# Substitutions in a minibinder against anaerobic ribonucleoside-triphosphate reductase-activating protein

The target was the anaerobic ribonucleoside-triphosphate reductase-activating protein of a Clostridiaceae bacterium.

Target sequence: MPSVRRWKTVSNIISHKIRVAGIVNDSITDGPGIRLTLFVQGCERNCPGCHNPSSLPLNAGKLYTAQEIMDRIKKNPMLSGVTFSGGEPMLQAEALLPLARMIKDAGLDLAIYTGFTFEELLKQGDPSVMELLSNASTLIDGPFILAQRSLNLSFRGSSNQRILNLKESLAQGKSVEESNPAWIGTSVVDAQYNK

Starting binder sequence: GKEEELRRRRKEFLERLKEFKELWLKLHGMTPREFKALAFSKGYEPDFFTLLKLSSIMEPKASESEREKLERLREETVEAYRKFEEAERRAR

Predicted starting complex, target first:
Amino acid sequence: MPSVRRWKTVSNIISHKIRVAGIVNDSITDGPGIRLTLFVQGCERNCPGCHNPSSLPLNAGKLYTAQEIMDRIKKNPMLSGVTFSGGEPMLQAEALLPLARMIKDAGLDLAIYTGFTFEELLKQGDPSVMELLSNASTLIDGPFILAQRSLNLSFRGSSNQRILNLKESLAQGKSVEESNPAWIGTSVVDAQYNK
Amino acid sequence: GKEEELRRRRKEFLERLKEFKELWLKLHGMTPREFKALAFSKGYEPDFFTLLKLSSIMEPKASESEREKLERLREETVEAYRKFEEAERRAR
């Protein structure tokens, strides 16, 4: 008889279909360079002014395997990296894991947008979420707050959101701001207004 | 070699694109996420070609010197893209 542990492993591989609201193959707005942005489907937040309202319903979107998405990534030699966004990626952390591992193994940068804060994710301690974070380099955390909207934010919508270095944040067990100029900007605009 | 040239041209294009995009967004009073929303509202994707298309039809609120800088960046970015495309074709 196969063990329950062995069956669970096979079932997870087969069940890792990702519910997707959309794919933008050559985004210039979801991180440095040109990125494939995966907009996942489903979010339980009702952030006023949400930029992706069509991605909120949990039952919408289309199902993709990790391999189908990875095949799209491989066809585009211009990509600087991949960004997970959309609704709430953390709701599908287990389904995203095989894809995140493939992206890392291919040497591509992975960034993740989430409405949770890093501290909330650590406190929850979900194993799939923690492993997903360990396969990414950058986390853009926090809900969009319309009253804190700012034109001086390169890849954030509101000033409460942070751009975090995931390797250092996980190693230290606390949020560590990203220092990479590609993410935080060294442009006159960013430097002038961030001080 | 051809592979090194391809990497160099890709890097040059991405650097010009970053500068052009950032200035364009600043002069139009727009965040990257708002640009994305605008692109989607017009049936476009938030990519380099949409940035070029909107640049041809939208007037920035900018000084003459800022407009000149923006146009120079746009031209440099388009040229860097053309050089990248040519390097990619030669590497095939």

Every structure was predicted, and every effect came from comparing computed interfaces rather than from measurement.

## Trial 1: K21P+P32H

For K21P+P32H, the predicted strength of binding shrank. Binder K21, in helix 1, had hydrogen-bonded to the backbone of target I28; proline kept only the packing and may have strained the helix. In helix 2, H32 added a backbone hydrogen bond with target F155, but the starting sequence remained the working design.

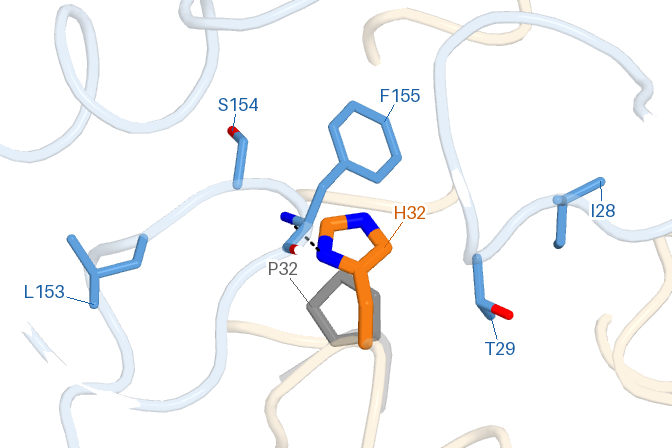
P32H near target T29, S154 and F155, with the old side chain gray, the new one orange and target residues blue. Dashes in these pictures mark polar contacts in a single prediction; the description keeps to bonds found in a majority of the models.

## Trial 2: F35L+E59I

Checked in silico, F35L+E59I looked like a wash and was set aside. In helix 2, the smaller leucine still touched target T29 but no longer reached I28, suggesting that this contact was dispensable. Binder loop position 59 made no lasting contact either way.

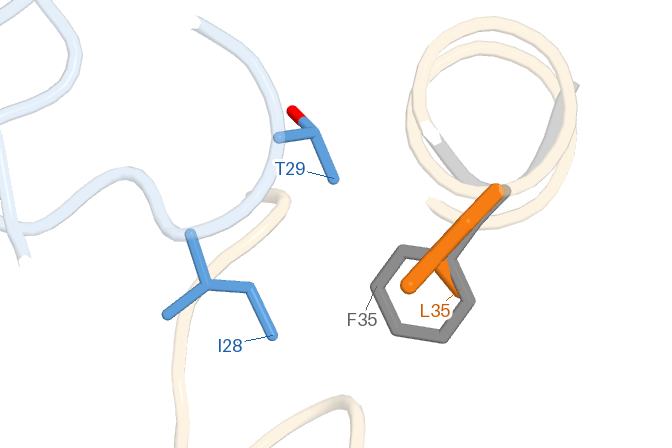
F35L beside target I28 and T29.

## Trial 3: K21E+P32M

In K21E+P32M, predicted recognition of the target was far poorer. The binder could not be placed reliably, leaving no new contacts to read. Glutamate cannot donate lysine's hydrogen bond to the target I28 backbone, a plausible cause, although the methionine may have contributed.

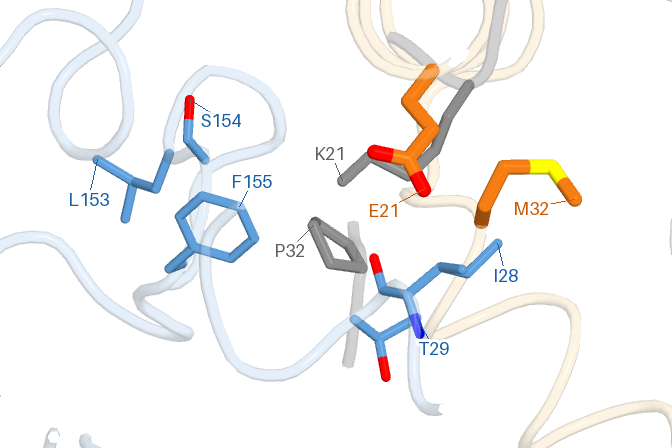
P32M and K21E laid onto the earlier design's pose, near target I28, T29 and F155.

## Trial 4: L17F+R33Q

Computed binding for L17F+R33Q showed a loss relative to the working design. In helix 1, F17 kept target I34 and added I28. In helix 2, Q33 traded arginine's hydrogen bond to target H51 for bonds to Y113 and the F155 and R156 backbone. These richer contacts did not explain the loss.

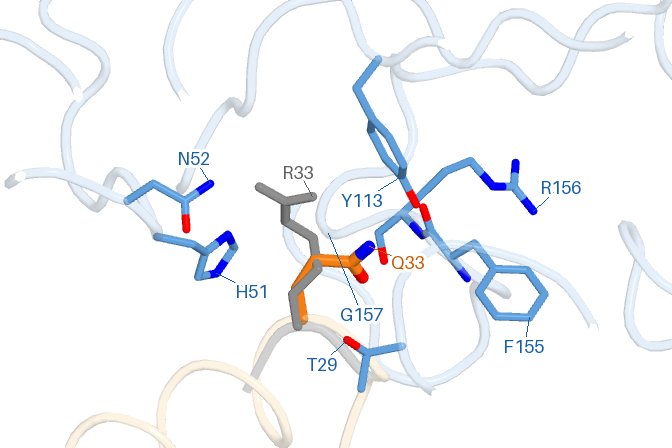
R33Q among target H51, Y113, F155 and R156.

## Trial 5: E34Q+F40S

E34Q+F40S was predicted to be a much worse binder than the working design, with no trustworthy placement. In helix 2, E34 had formed a salt bridge with target R149, and F40 had rested against target V24. Removing the charge, the hydrophobic ring or both probably loosened that helix's hold.

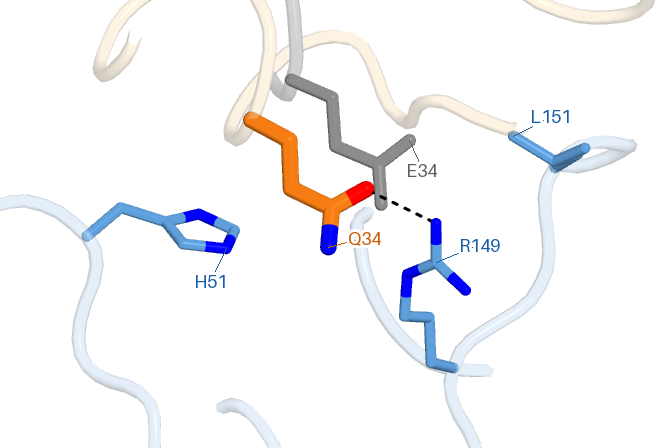
E34Q with target H51, R149 and L151.

## Trial 6: E34D+F40L

With E34D+F40L, predicted affinity fell. Aspartate preserved the salt bridge to target R149, whereas leucine lost contact with target V24, as did binder E45. That pointed toward reduced packing around V24, though neither substitution was tested alone.

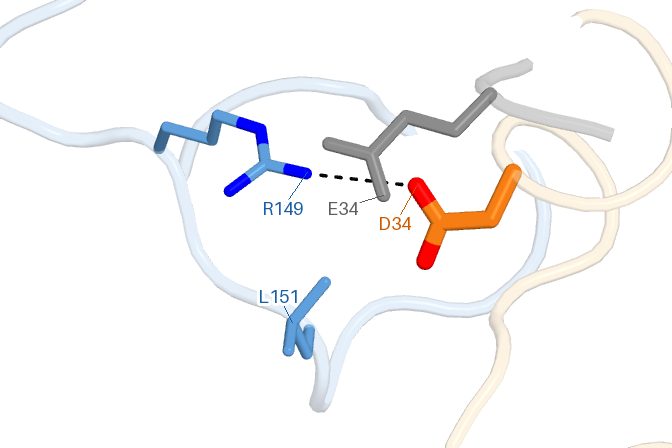
E34D beside target R149 and L151.

## Trial 7: T31N+R33H

For T31N+R33H, modelled binding grew stronger, and this became the working design. Binder loop residue N31 lay against target L151, as threonine had. H33 retained the hydrogen bond to target H51, added one to Y113, and packed against both and R156. A compact polar ring may suit these aromatic neighbours better than arginine, but the gain belonged to the pair.

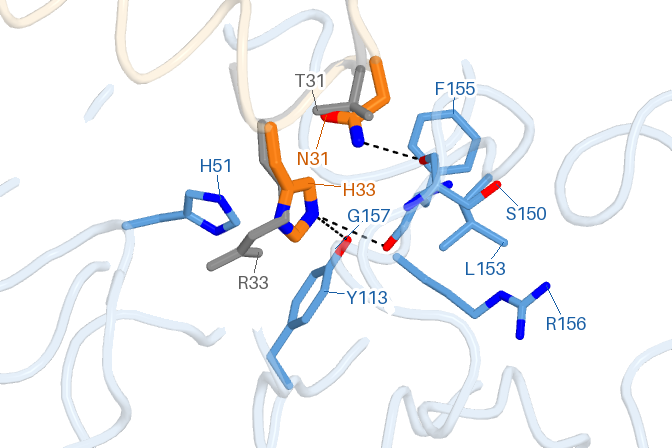
R33H and T31N near target H51, Y113, S150 and R156.

## Trial 8: K21R+F35Y

In silico, K21R+F35Y looked like a downgrade. Binder R21 kept the bond to the target I28 backbone and also reached F155, while binder Y35 lost target I28 and binder K36 lost target T29. Leucine at 35 had shed I28 without evident cost, so the added bulk of arginine or tyrosine seemed a likelier problem.

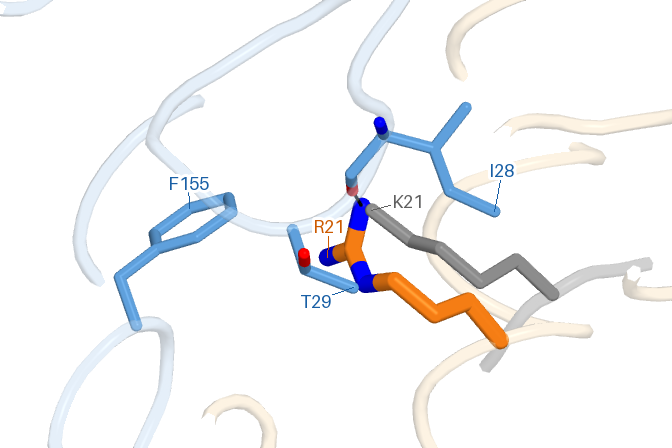
K21R beside target I28, T29 and F155.

## Trial 9: L17F+I57L

In L17F+I57L, modelled recognition was poorer. Binder position 17 switched from target I34 to I28, and binder E45 lost target V24; position 57, in helix 3, stayed off the interface. Both variants carrying L17F had now fared worse, hinting that the larger ring fitted badly whether or not it touched I34.

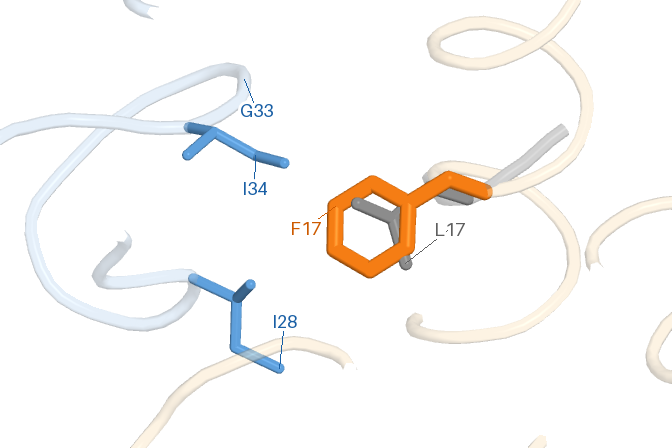
L17F near target I28, G33 and I34.

## Trial 10: P32E+E34D

Predicted binding for P32E+E34D showed a gain over the working design, and both substitutions were carried forward. Binder E32 kept target T29 and exchanged S154 for F155, hydrogen-bonding to its backbone. D34 maintained the salt bridge to target R149. Binder G29, N31 and H33 gained backbone-involving hydrogen bonds with target R149, G157 and G49, respectively. Although binder H33 and K36 each lost some packing, the start of helix 2 appeared better seated.

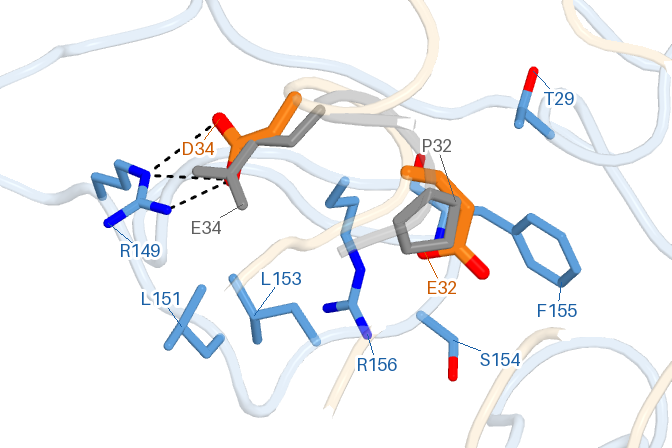
P32E and E34D with target T29, R149, S154 and F155.

## Trial 11: K21M+M30Y

K21M+M30Y looked, in the prediction, like a far worse binder than the working design. M21 still packed against target I28 but lacked the amine to bond to its backbone. Binder loop position 30 only grazed target R149 and L151 before and after, making the missing hydrogen bond the likelier cause.

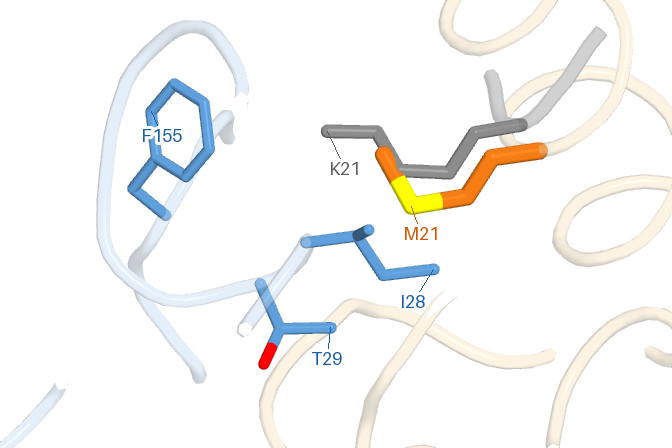
K21M beside target I28, T29 and F155.

## Trial 12: E19F+K36R

With E19F+K36R, computed affinity stayed about where it was, and neither substitution was kept. In helix 2, R36 preserved the salt bridge to target D30, probably the essential feature, while trading target H51 for F39. In helix 1, F19 merely brushed target V189. Binder H33 engaged target Y113, but the hydrogen bonds that G29, N31 and H33 had gained in trial 10 disappeared.

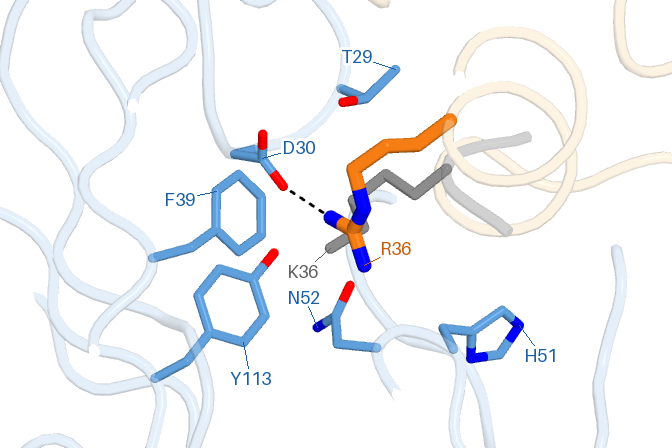
K36R among target T29, D30, F39 and H51.

## Trial 13: K26N+G29L

For K26N+G29L, predicted binding strength persisted, leaving the working design unchanged. In helix 1, N26 reached target V189, where lysine had made no stable contact. Loop residue L29 kept its backbone hydrogen bond to target R149 and added packing against L151. These extra contacts brought no clear benefit.

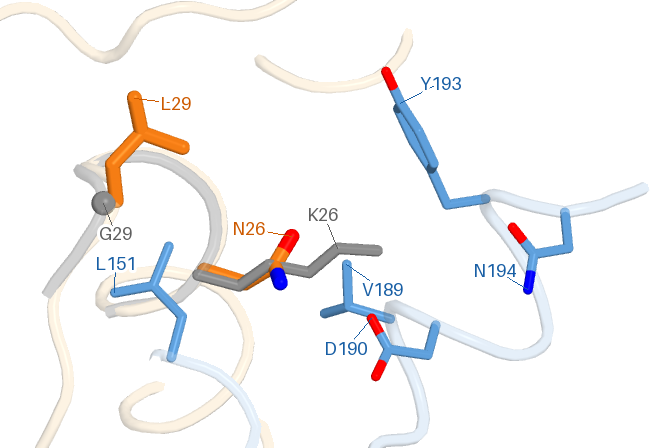
G29L and K26N near target L151, V189 and Y193.

## Trial 14: K21I+N31D

Checked computationally, K21I+N31D looked like a severe downgrade, with no dependable bound arrangement. Binder K21 had bonded to the backbone of target I28, and N31 to that of target S150 and G157. Neither isoleucine nor a charged aspartate offers a side-chain donor, so either could have been responsible.

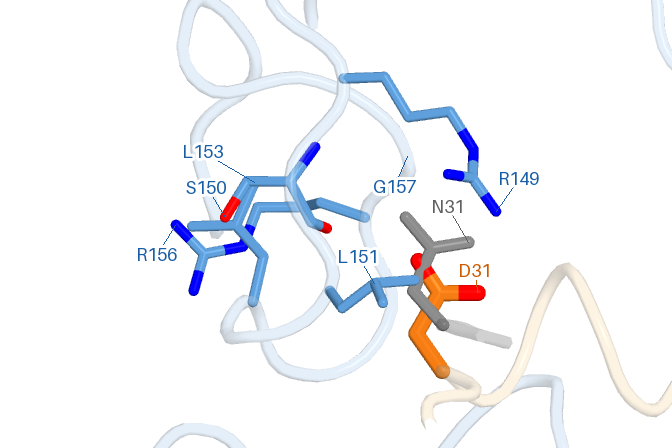
N31D near target R149, S150 and G157.

## Trial 15: E22K+D47E

Modelled binding for E22K+D47E showed a large loss relative to the working design. In helix 1, K22 gave up glancing contacts with target G185 and T186. Loop residue E47 left target D26 for S27, I28 and T29. Binder Y44 gained contacts, while binder R10, L14 and E45 lost target S80, G33 and V24, respectively. The longer acid may have shifted the binder unfavourably, though the charge reversal could also have mattered.

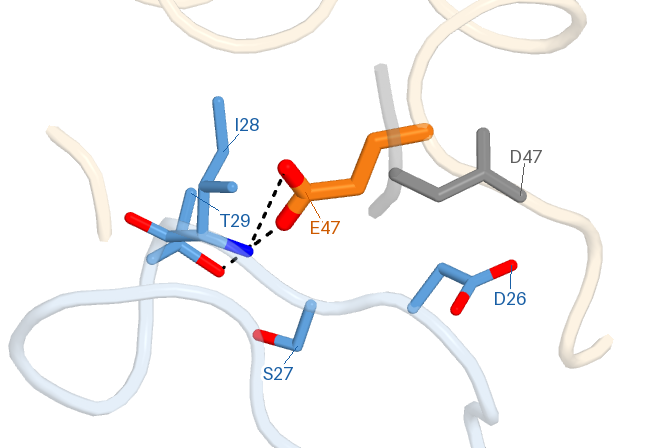
D47E along target D26, S27, I28 and T29.

## Trial 16: R10K+A37E

R10K+A37E was predicted to be a far worse binder than the working design. In helix 1, R10 had bonded to target S80 and the M78 and L79 backbone; lysine bonded only to the P77 and L79 backbone. In helix 2, E37 touched target H51 as alanine had, but binder K36 lost H51 and binder H33 lost target G49. Losing the guanidinium group and crowding H51 were both plausible causes.

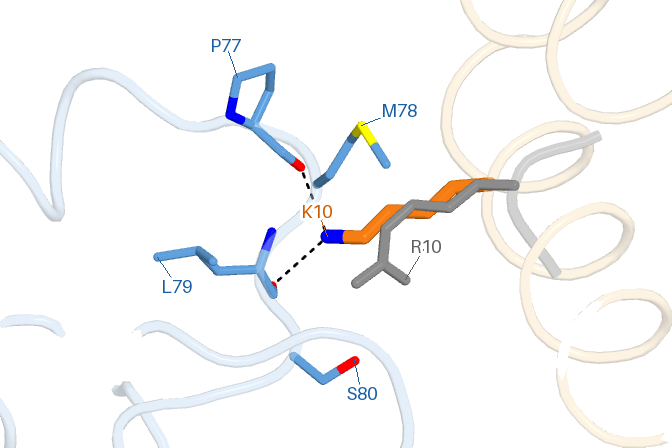
R10K beside target P77, M78, L79 and S80.

## The final design: T31N+P32E+R33H+E34D

The best design combined trials 7 and 10. Its interface was confidently modelled, and it was predicted to bind far better than the start.

Final binder sequence: GKEEELRRRRKEFLERLKEFKELWLKLHGMNEHDFKALAFSKGYEPDFFTLLKLSSIMEPKASESEREKLERLREETVEAYRKFEEAERRAR

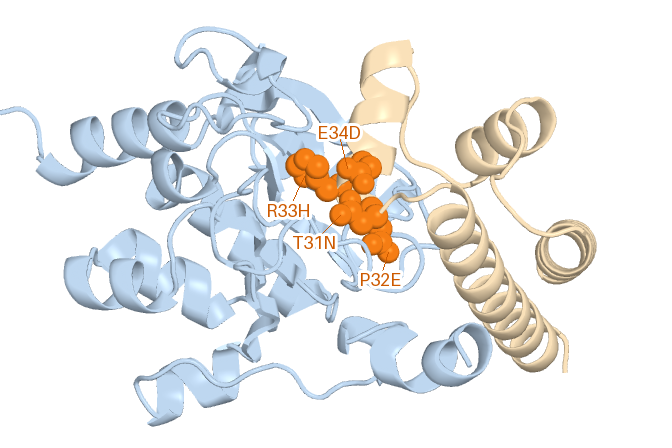
The final complex, with the target pale blue, the binder pale orange and side chains differing from the start as orange spheres.

## What this target wants from a binder

The predictions favored polar side chains around the start of helix 2: N31 toward the target S150 and G157 backbone, E32 toward F155, H33 against H51, and an acid at 34 facing R149. These arrived in pairs, so their individual shares remained unresolved.

They also favored keeping lysine at 21 for the target I28 backbone, arginine at 10 for the target M78–S80 loop, and either basic residue at 36 for target D30. Hydrophobic support came from binder F40 against target V24, and binder F13, L14 and L17 against target I34.

The clearest thing to avoid was replacing K21, since every variant that did so was predicted to bind worse. Shrinking F40, enlarging L17, lengthening D47 and putting glutamate at 37 also accompanied losses, always alongside a second substitution. Extra contacts alone were no guarantee of better predicted binding.